The target is a GLPGLI family protein from Chryseobacterium, and the sequence used here may be only one domain of it.

Target: MKKILYSFLLFSSVTLFAQQKNPAVKFAVADNAIGTVELFNTTTIKNLMQVSKVYNNPASFPQSLQKYSSVFTKGITEYKFKNGQNPFDKMALSEINVQYNIPADNPVFIEGYEFTDTSALIYPQIRKKMEVKDYNGKKTLFIYTTE

The binder is a 94-residue helical minibinder, and its starting sequence is the first baseline.

Start: DLLDFLGEAVRREGEAIAQGIRRGHRVVVRHAFRAQRKIIRFLKANGYSSEDFRRVFGEFLDDVDEILRLRDELPPEDQRELDELVAEIRRLAQ

Predicted structure:
Amino acid sequence: MKKILYSFLLFSSVTLFAQQKNPAVKFAVADNAIGTVELFNTTTIKNLMQVSKVYNNPASFPQSLQKYSSVFTKGITEYKFKNGQNPFDKMALSEINVQYNIPADNPVFIEGYEFTDTSALIYPQIRKKMEVKDYNGKKTLFIYTTE
Amino acid sequence: DLLDFLGEAVRREGEAIAQGIRRGHRVVVRHAFRAQRKIIRFLKANGYSSEDFRRVFGEFLDDVDEILRLRDELPPEDQRELDELVAEIRRLAQ
Repeated sequence: MKKILYSFLLFSSVTLFAQQKNPAVKFAVADNAIGTVELFNTTTIKNLMQVSKVYNNPASFPQSLQKYSSVFTKGITEYKFKNGQNPFDKMALSEINVQYNIPADNPVFIEGYEFTDTSALIYPQIRKKMEVKDYNGKKTLFIYTTE
Repeated sequence: DLLDFLGEAVRREGEAIAQGIRRGHRVVVRHAFRAQRKIIRFLKANGYSSEDFRRVFGEFLDDVDEILRLRDELPPEDQRELDELVAEIRRLAQ
């Protein structure tokens, strides 16, 4: 009856390698691309934008956001650009991977949230800090939205 | 300040052009061209002055010779787009 004691230690070691999600990050979307509430509310750009809708949980997501239900588990804020005038660039996560010599389809982490669909568009300005690490045997990009 | 924010985006895309040419990542280079054009169109549509264009694009223009030294590594259509982009930025920022 001593086989059970050694199984407990193996579970502990697996959790040490998991990327920790940052619960403080507030994701936002505008013009079909992912940003943050902090970016869109900055004094420099908030006059170009307005809050369109607040979704407090994935169950309320419209079909266009359903693909993010497993990532944006605490909801997301939708913004719109006034008069359709969006001067800001949007990049697919796959394009950012290529820029860093990472295979286009490798997952990308943003504040510890895993994005496996690298066709997802982001506002590059959310990238305040980035690291390239080996994760599960793959060269993997980690994006942080604060310094 | 919005112009400083756009200026940082322009600088980043200028670096992406140079690195994209060196690495043969043509999709990244073409994306950077489109991003620069998007900022130009926004500034023109909103009546920004030549001084404002200099504020946004000045650092890009100061460093553009590095990009131009790499120009011949691009396909002809991308060489033409680079030339037209640089010429338009110079004209607008006089």

No binding experiment stands behind this review: structures and outcomes alike are computed by a model.

The site on the target combines a greasy patch (Leu39, Ile45, Leu48, Pro87, Phe88) with a polar, charged stretch (Gln85, Asp89, Lys90, Glu95, Gln99, Gln125). The binder meets it with its first two helices. On helix 1, Leu2, Phe5 and Leu6 cover the greasy patch, while Arg23 reaches the backbone of the target's Gln99. On helix 2, His31 and Ala35 sit against the target's Asp89, Lys38 and Phe42 lie over its Pro87, and Asn46 hydrogen-bonds to its Gln85. Each step below is compared with the baseline of that moment.

The first step makes two changes, Ala9 to Asp on helix 1 and His31 to Arg on helix 2. In this variant, predicted recognition of the target is improved over the baseline, and both changes are carried forward. Ala9 hardly reaches the target's Gln125; Asp9 hydrogen-bonds to it. His31 hydrogen-bonds to the target's Asp89, whereas Arg31 forms a salt bridge with it and also lies against Met91 and Glu95. A full positive charge probably suits this acidic spot, but the two changes come together and their shares can't be separated.

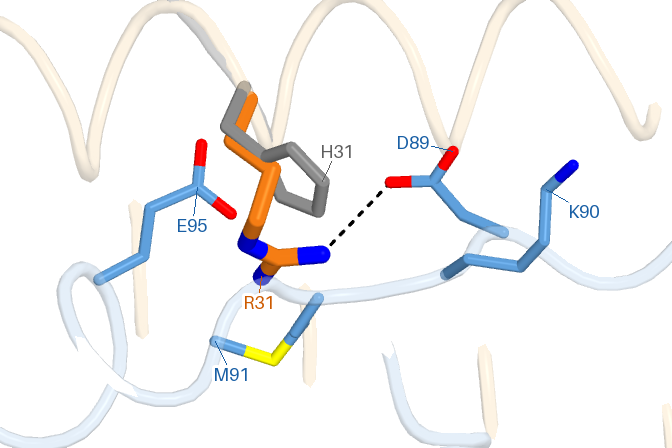
His31 to Arg on the binder (old side chain gray, new one orange), with the target's Asp89, Lys90, Met91 and Glu95 in blue. In every panel, a dashed line is a polar contact in that particular model; the discussion ignores those that don't recur across predictions.

Next comes Asp1 to Glu, at the binder's very start. What it does, basically, is leave predicted binding as it was, so the baseline stays. Either side chain only grazes the target's Thr44. The binder's Arg34 gains a hydrogen bond to the backbone of the target's Lys90, with no visible benefit. The acid's length seems to matter little here, as the charge is the same and the contact is slight.

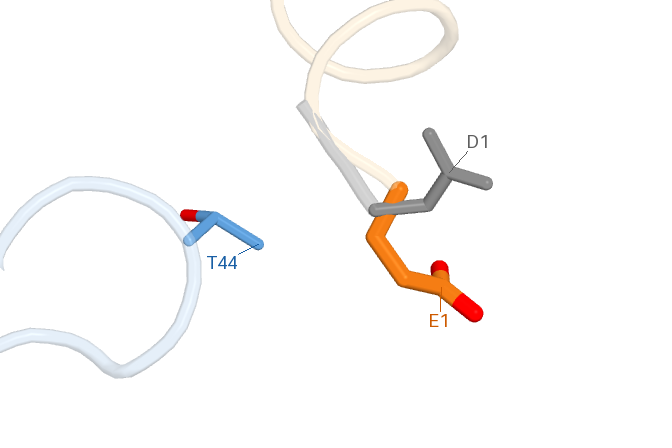
Asp1 to Glu on the binder, beside the target's Thr44.

The following step pairs Leu2 to Tyr with Arg34 to Glu. What the pair does to predicted binding, relative to the baseline, is reduce it by a large margin, and neither change is kept. Tyr2 still covers the target's Leu48 and adds a backbone-to-backbone hydrogen bond with Thr44. Arg34, however, holds a salt bridge with the target's Asp89, and Glu34 has no steady contact. An acid facing an acid is a likely part of the trouble, though the pairing leaves Tyr2's share unknown.

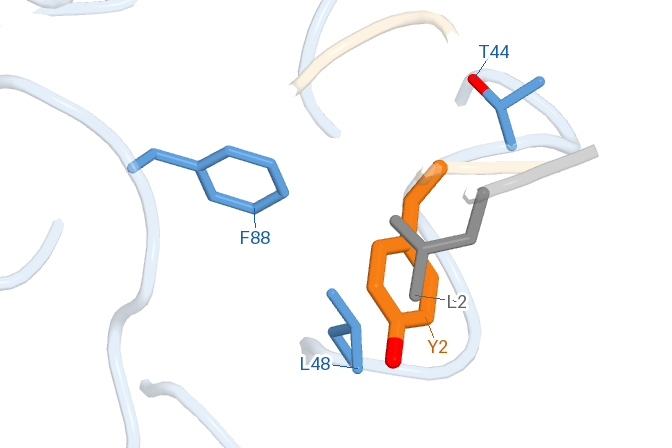
Leu2 to Tyr on the binder, near the target's Thr44, Leu48 and Phe88.

Asp9 to Arg then tests a recently changed position by itself. In this variant, predicted recognition of the target is far poorer than in the baseline, which keeps Asp9. The hydrogen bond from Asp9 to the target's Gln125 disappears. Arg9 rests on Pro124 instead and comes near Arg127, another positive charge. Repulsion between the two, on top of the lost hydrogen bond, probably explains the drop.

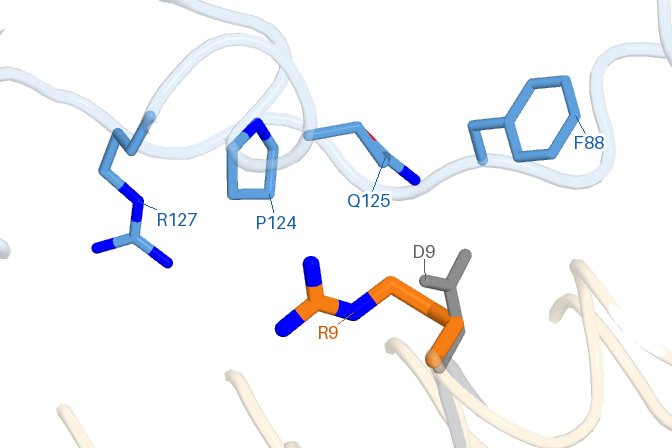
Asp9 to Arg on the binder, with the target's Phe88, Pro124, Gln125 and Arg127.

Ala45 to Arg sits near the end of helix 2. What it does, basically, is leave predicted binding unchanged, and the baseline stands. Ala45 has only marginal contact with the target's Gln85, and Arg45 finds no lasting partner there. The long, charged side chain probably stays in water, at neither gain nor cost.

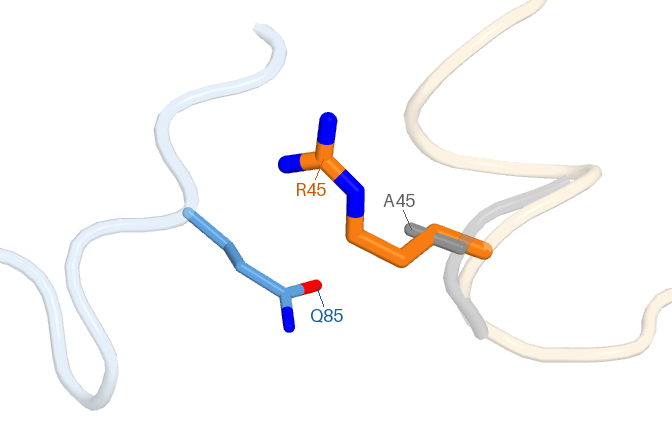
Ala45 to Arg on the binder, near the target's Gln85.

Another step at the start of the binder combines Asp1 to Glu with Leu2 to Gly. What this variant does to predicted binding, relative to the baseline, is reduce it greatly, so neither change is adopted. Leu2 lies against the target's Leu48; Gly2 has no side chain to do so and offers only a hydrogen bond from its backbone to Thr44. Since Asp1 to Glu is neutral when made alone, the loss most likely comes from the missing leucine side chain.

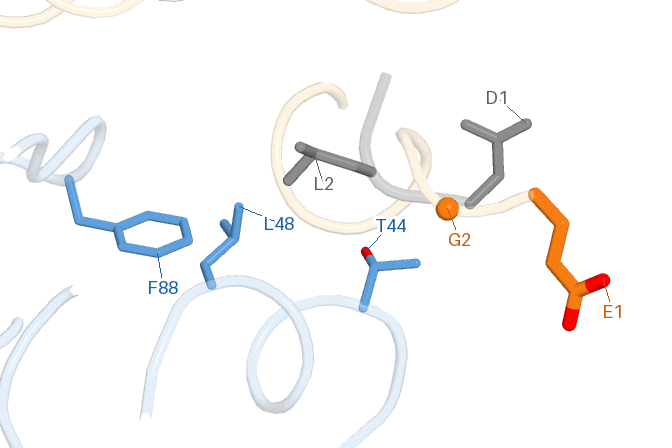
Asp1 to Glu and Leu2 to Gly on the binder, near the target's Thr44, Leu48 and Phe88.

Ala16 to Gly falls in the middle of helix 1. In this variant, predicted recognition of the target is poorer than in the baseline, and Ala16 stays. Ala16 has only a faint contact with the target's Gln99, and Gly16 has none worth noting, so the interface itself explains little. One possible reason lies inside the binder: glycine is more flexible than alanine and tends to weaken a helix.

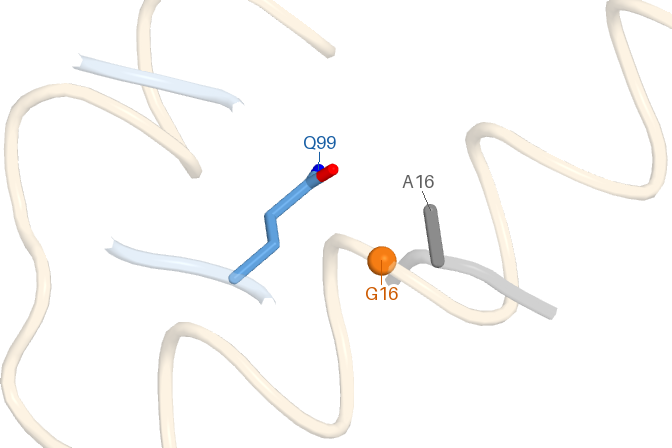
Ala16 to Gly on the binder, near the target's Gln99.

The next step joins Leu2 to Phe with Arg31 to Glu. What the pair does, basically, is sharply reduce predicted binding, and the baseline is untouched. The model doesn't settle on a reliable placement, so the new contacts can't be read. In the baseline, Arg31 pairs with the target's Asp89 and lies beside Glu95; a glutamate there would bring a negative charge to two others. That is a plausible cause, but Phe2 isn't tested separately.

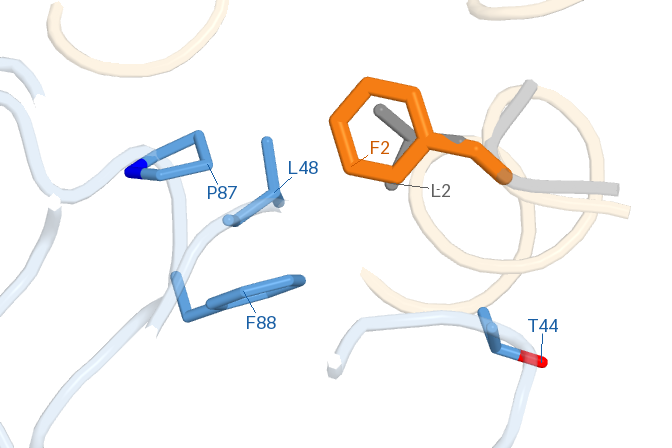
Leu2 to Phe on the binder, near the target's Thr44, Leu48, Pro87 and Phe88.

Ala35 to Leu enlarges a small side chain in helix 2. What this variant does to predicted binding, relative to the baseline, is reduce it, so Ala35 remains. Leu35 still touches the target's Asp89, as Ala35 does. Around it, Arg34 loses its salt bridge with Asp89 and Lys38 no longer lies against Asn86 and Phe88, though it gains a hydrogen bond to the backbone of Asn86. Crowding by the larger side chain may be to blame, but the contacts don't prove it.

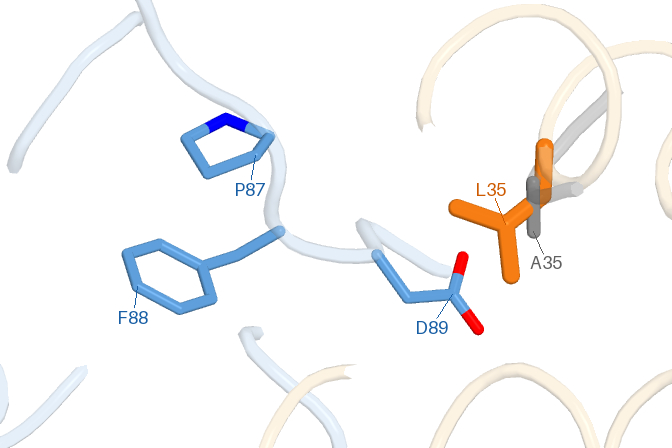
Ala35 to Leu on the binder, with the target's Pro87, Phe88 and Asp89.

Ala35 to Phe puts an aromatic ring at the same position. In this variant, predicted recognition of the target is about equal to that of the baseline, which doesn't change. Phe35 touches Asp89, and the same Arg34 and Lys38 contacts vanish as with leucine, so those losses alone can't decide the outcome. Here, though, Asp9 gains contact with the target's Asp89, including a hydrogen bond to its backbone, and Phe5 adds a backbone hydrogen bond to Gln125. These gains may offset the losses.

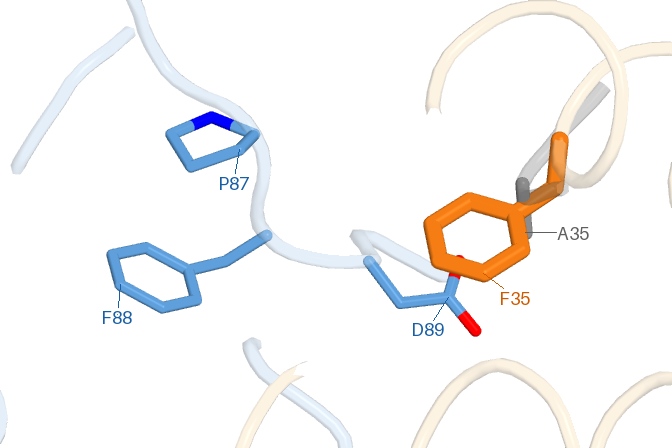
Ala35 to Phe on the binder, with the target's Pro87, Phe88 and Asp89.

Phe5 to Tyr and Ala35 to Val are then made together. What they do, basically, is reduce predicted binding, and both are dropped. Tyr5 keeps the contacts of Phe5 with the target's Ile45, Phe88 and Gln125, and adds Leu39 and a backbone hydrogen bond to Gln125. Val35 still meets Asp89, while Arg34 again loses its salt bridge. Asp9 makes the same new contacts with Asp89 as in the Phe35 variant, yet the result is worse. The contacts don't show why, or which change is responsible.

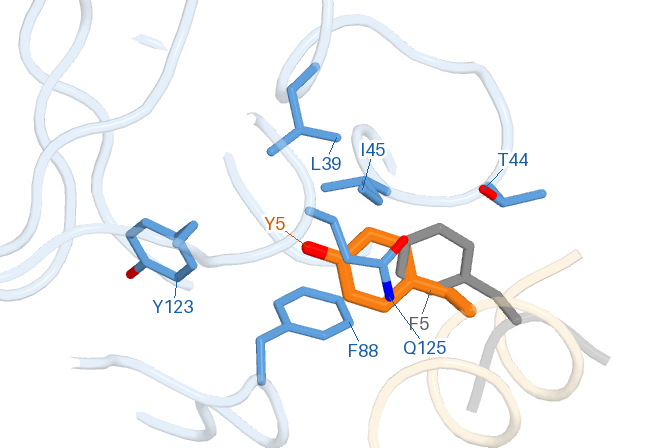
Phe5 to Tyr on the binder, among the target's Leu39, Thr44, Ile45, Phe88, Tyr123 and Gln125.

Lys38 to Arg, on helix 2, keeps the positive charge but changes the side chain's shape. What this variant does to predicted binding, relative to the baseline, is improve it, and Arg38 joins the baseline. Lys38 touches the target's Asn86, Pro87 and Phe88, with the like-charged Lys90 close by. Arg38 keeps Pro87 and Phe88, extends to Asp89 with both packing and a salt bridge, and hydrogen-bonds to the backbone of Asn86. The broader reach onto Asp89 is a likely source of the gain.

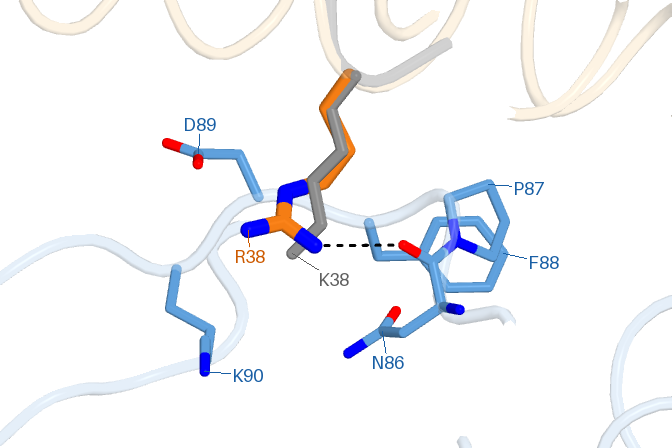
Lys38 to Arg on the binder, with the target's Asn86, Pro87, Phe88, Asp89 and Lys90.

Arg38 to Met follows at the same position and removes the charge. In this variant, predicted recognition of the target is improved over the baseline, so Met38 is carried forward. The salt bridge and the hydrogen bond to Asn86 both go, yet Met38 still covers Pro87, Phe88 and Asp89. Contact with this surface therefore seems to count for more than charge, and an uncharged side chain suits the greasy Pro87 and Phe88. Nearby, Arg34 now also lies against Asp89.

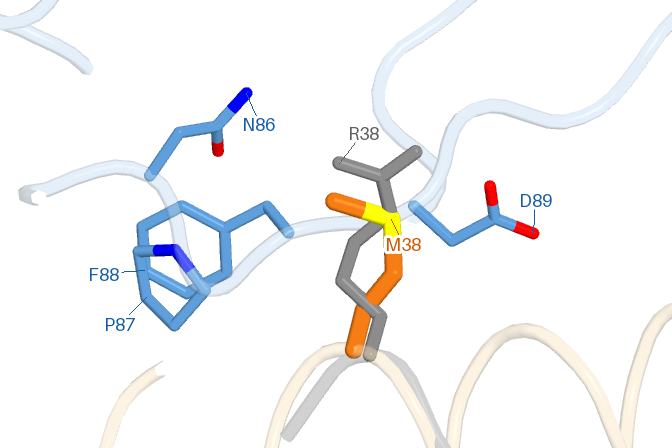
Arg38 to Met on the binder, with the target's Asn86, Pro87, Phe88 and Asp89.

Phe42 to Ile trades an aromatic side chain on helix 2 for a smaller, branched one. What it does, basically, is reduce predicted binding by a wide margin, and Phe42 stays. Phe42 spans the target's Leu48, Gln85 and Pro87; Ile42 touches only Phe88. The whole binder shifts on the target, Leu2 leaves Leu48 for Ile45, and Asp9 loses its hydrogen bond to Gln125. Isoleucine is probably too small to fill the space the ring occupies.

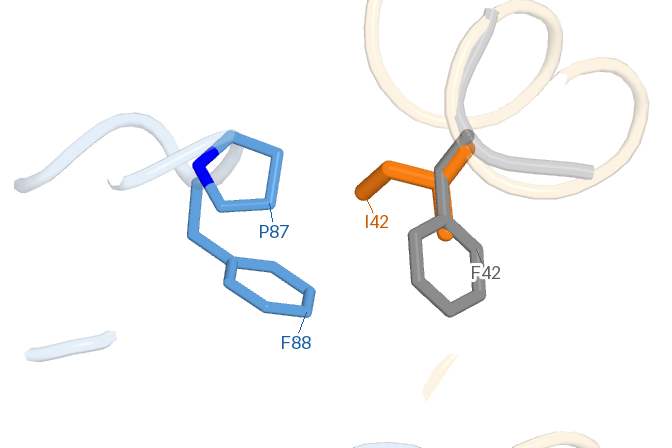
Phe42 to Ile on the binder, with the old binder laid onto the new pose and the target's Pro87 and Phe88 shown.

Arg31 to Leu takes the charge away from another helix 2 position. What this variant does to predicted binding, relative to the baseline, is reduce it severely, so Arg31 is retained. Leu31 keeps contact with the target's Glu95 but loses Met91 and the salt bridge with Asp89. Arg23 and His25 also lose hydrogen bonds to the backbones of Gln99 and Val98. A greasy side chain can't answer the acids here, which probably accounts for much of the loss.

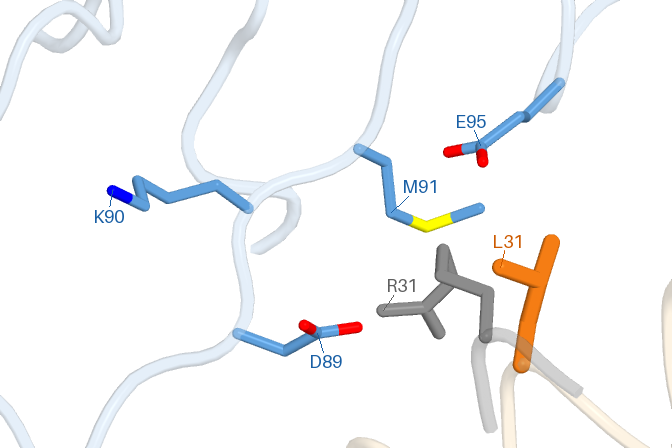
Arg31 to Leu on the binder, with the target's Asp89, Lys90, Met91 and Glu95.

Arg23 to Ile is at the far end of helix 1. In this variant, predicted recognition of the target is much poorer than in the baseline, and Arg23 stays. Its side chain hydrogen-bonds to the backbone of the target's Gln99; Ile23 merely grazes Val98 and Gln99. Gln19 picks up a hydrogen bond to that backbone, but His25 loses its own to Val98 and Asn101. Isoleucine's inability to hydrogen-bond through its side chain is the likely problem.

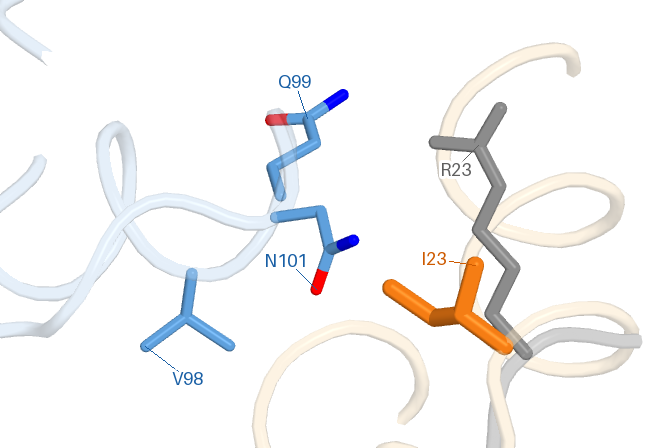
Arg23 to Ile on the binder, with the target's Val98, Gln99 and Asn101.

His25 to Arg is in the loop between the two helices. What it does, basically, is greatly reduce predicted binding, so His25 is kept. His25 packs against the target's Val98, hydrogen-bonds to its backbone, and hydrogen-bonds to Asn101. Arg25 holds none of these, and neighboring Val27 and Val28 lose contacts with Glu95 and Val98. The longer, charged side chain probably doesn't fit where the compact ring does.

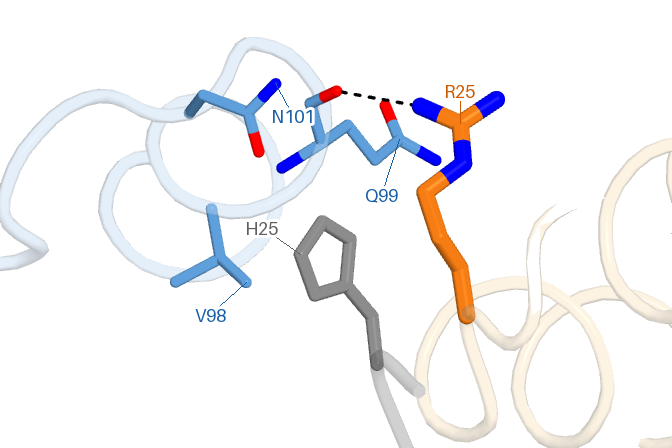
His25 to Arg on the binder, with the target's Val98, Gln99 and Asn101.

Arg12 to Gln, back on helix 1, swaps a charged side chain for a neutral polar one. What this variant does to predicted binding, relative to the baseline, is essentially nothing, and Arg12 stays. Arg12 scarcely meets the target's Gln125, and Gln12 makes no steady contact, so there is little to lose.

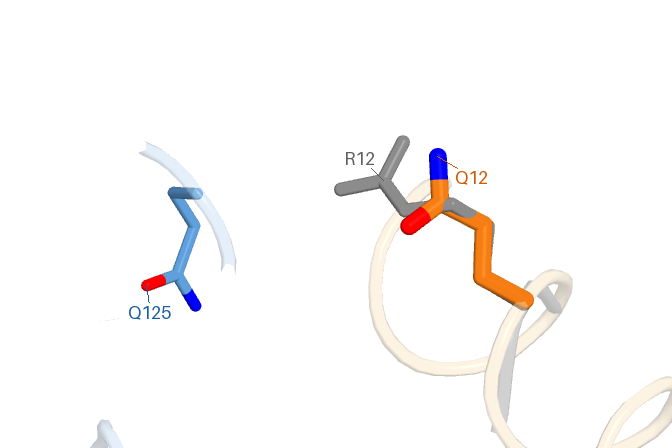
Arg12 to Gln on the binder, near the target's Gln125.

The best design overall is therefore the start with Asp9, Arg31 and Met38, and its predicted binding is far better than the start's.

Final: DLLDFLGEDVRREGEAIAQGIRRGHRVVVRRAFRAQRMIIRFLKANGYSSEDFRRVFGEFLDDVDEILRLRDELPPEDQRELDELVAEIRRLAQ

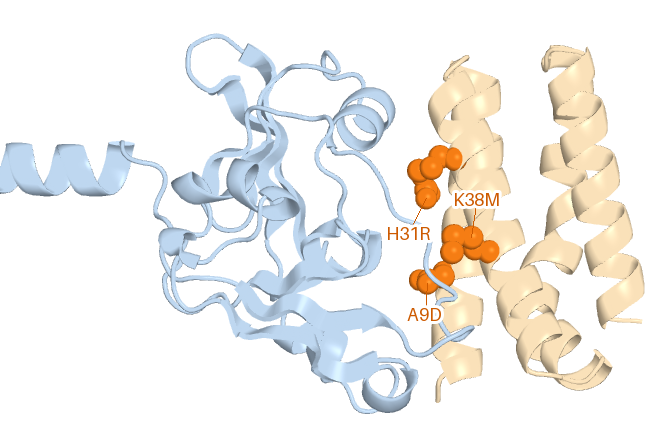
The whole final complex, target pale blue and binder pale orange, with the side chains that differ from the start as orange spheres.

What the predictions favor is a greasy core with well-placed polar contacts around it. In the core, Phe42 should stay a large aromatic, since isoleucine costs a great deal. Position 38 does best with a flexible, uncharged side chain: methionine is favored over arginine, and arginine over lysine. Leu2 is worth keeping, because glycine very likely fails there; tyrosine and phenylalanine are tried only alongside charge reversals elsewhere, so they remain open. Phe5 also looks sound, though tyrosine is never tested alone.

Around the core, position 31 wants a positive charge facing the target's Asp89 and Glu95. Leucine is clearly disfavored, and glutamate appears only in a poor double change. Arg34 probably serves the same acidic patch, with similar doubt about its glutamate variant. Asp9 suits Gln125, and arginine so close to the target's Arg127 is best avoided. Arg23 and His25 grip the Val98 to Asn101 stretch, and neither tolerates the replacement tried.

Position 35 is less clear: alanine and phenylalanine come out level, leucine is worse, and valine is seen only with Tyr5. Ala16 is better left alone, even though it hardly touches the target. Positions 1, 12 and 45 accept the changes tried without gain or loss, so effort is better spent where side chains truly meet the target.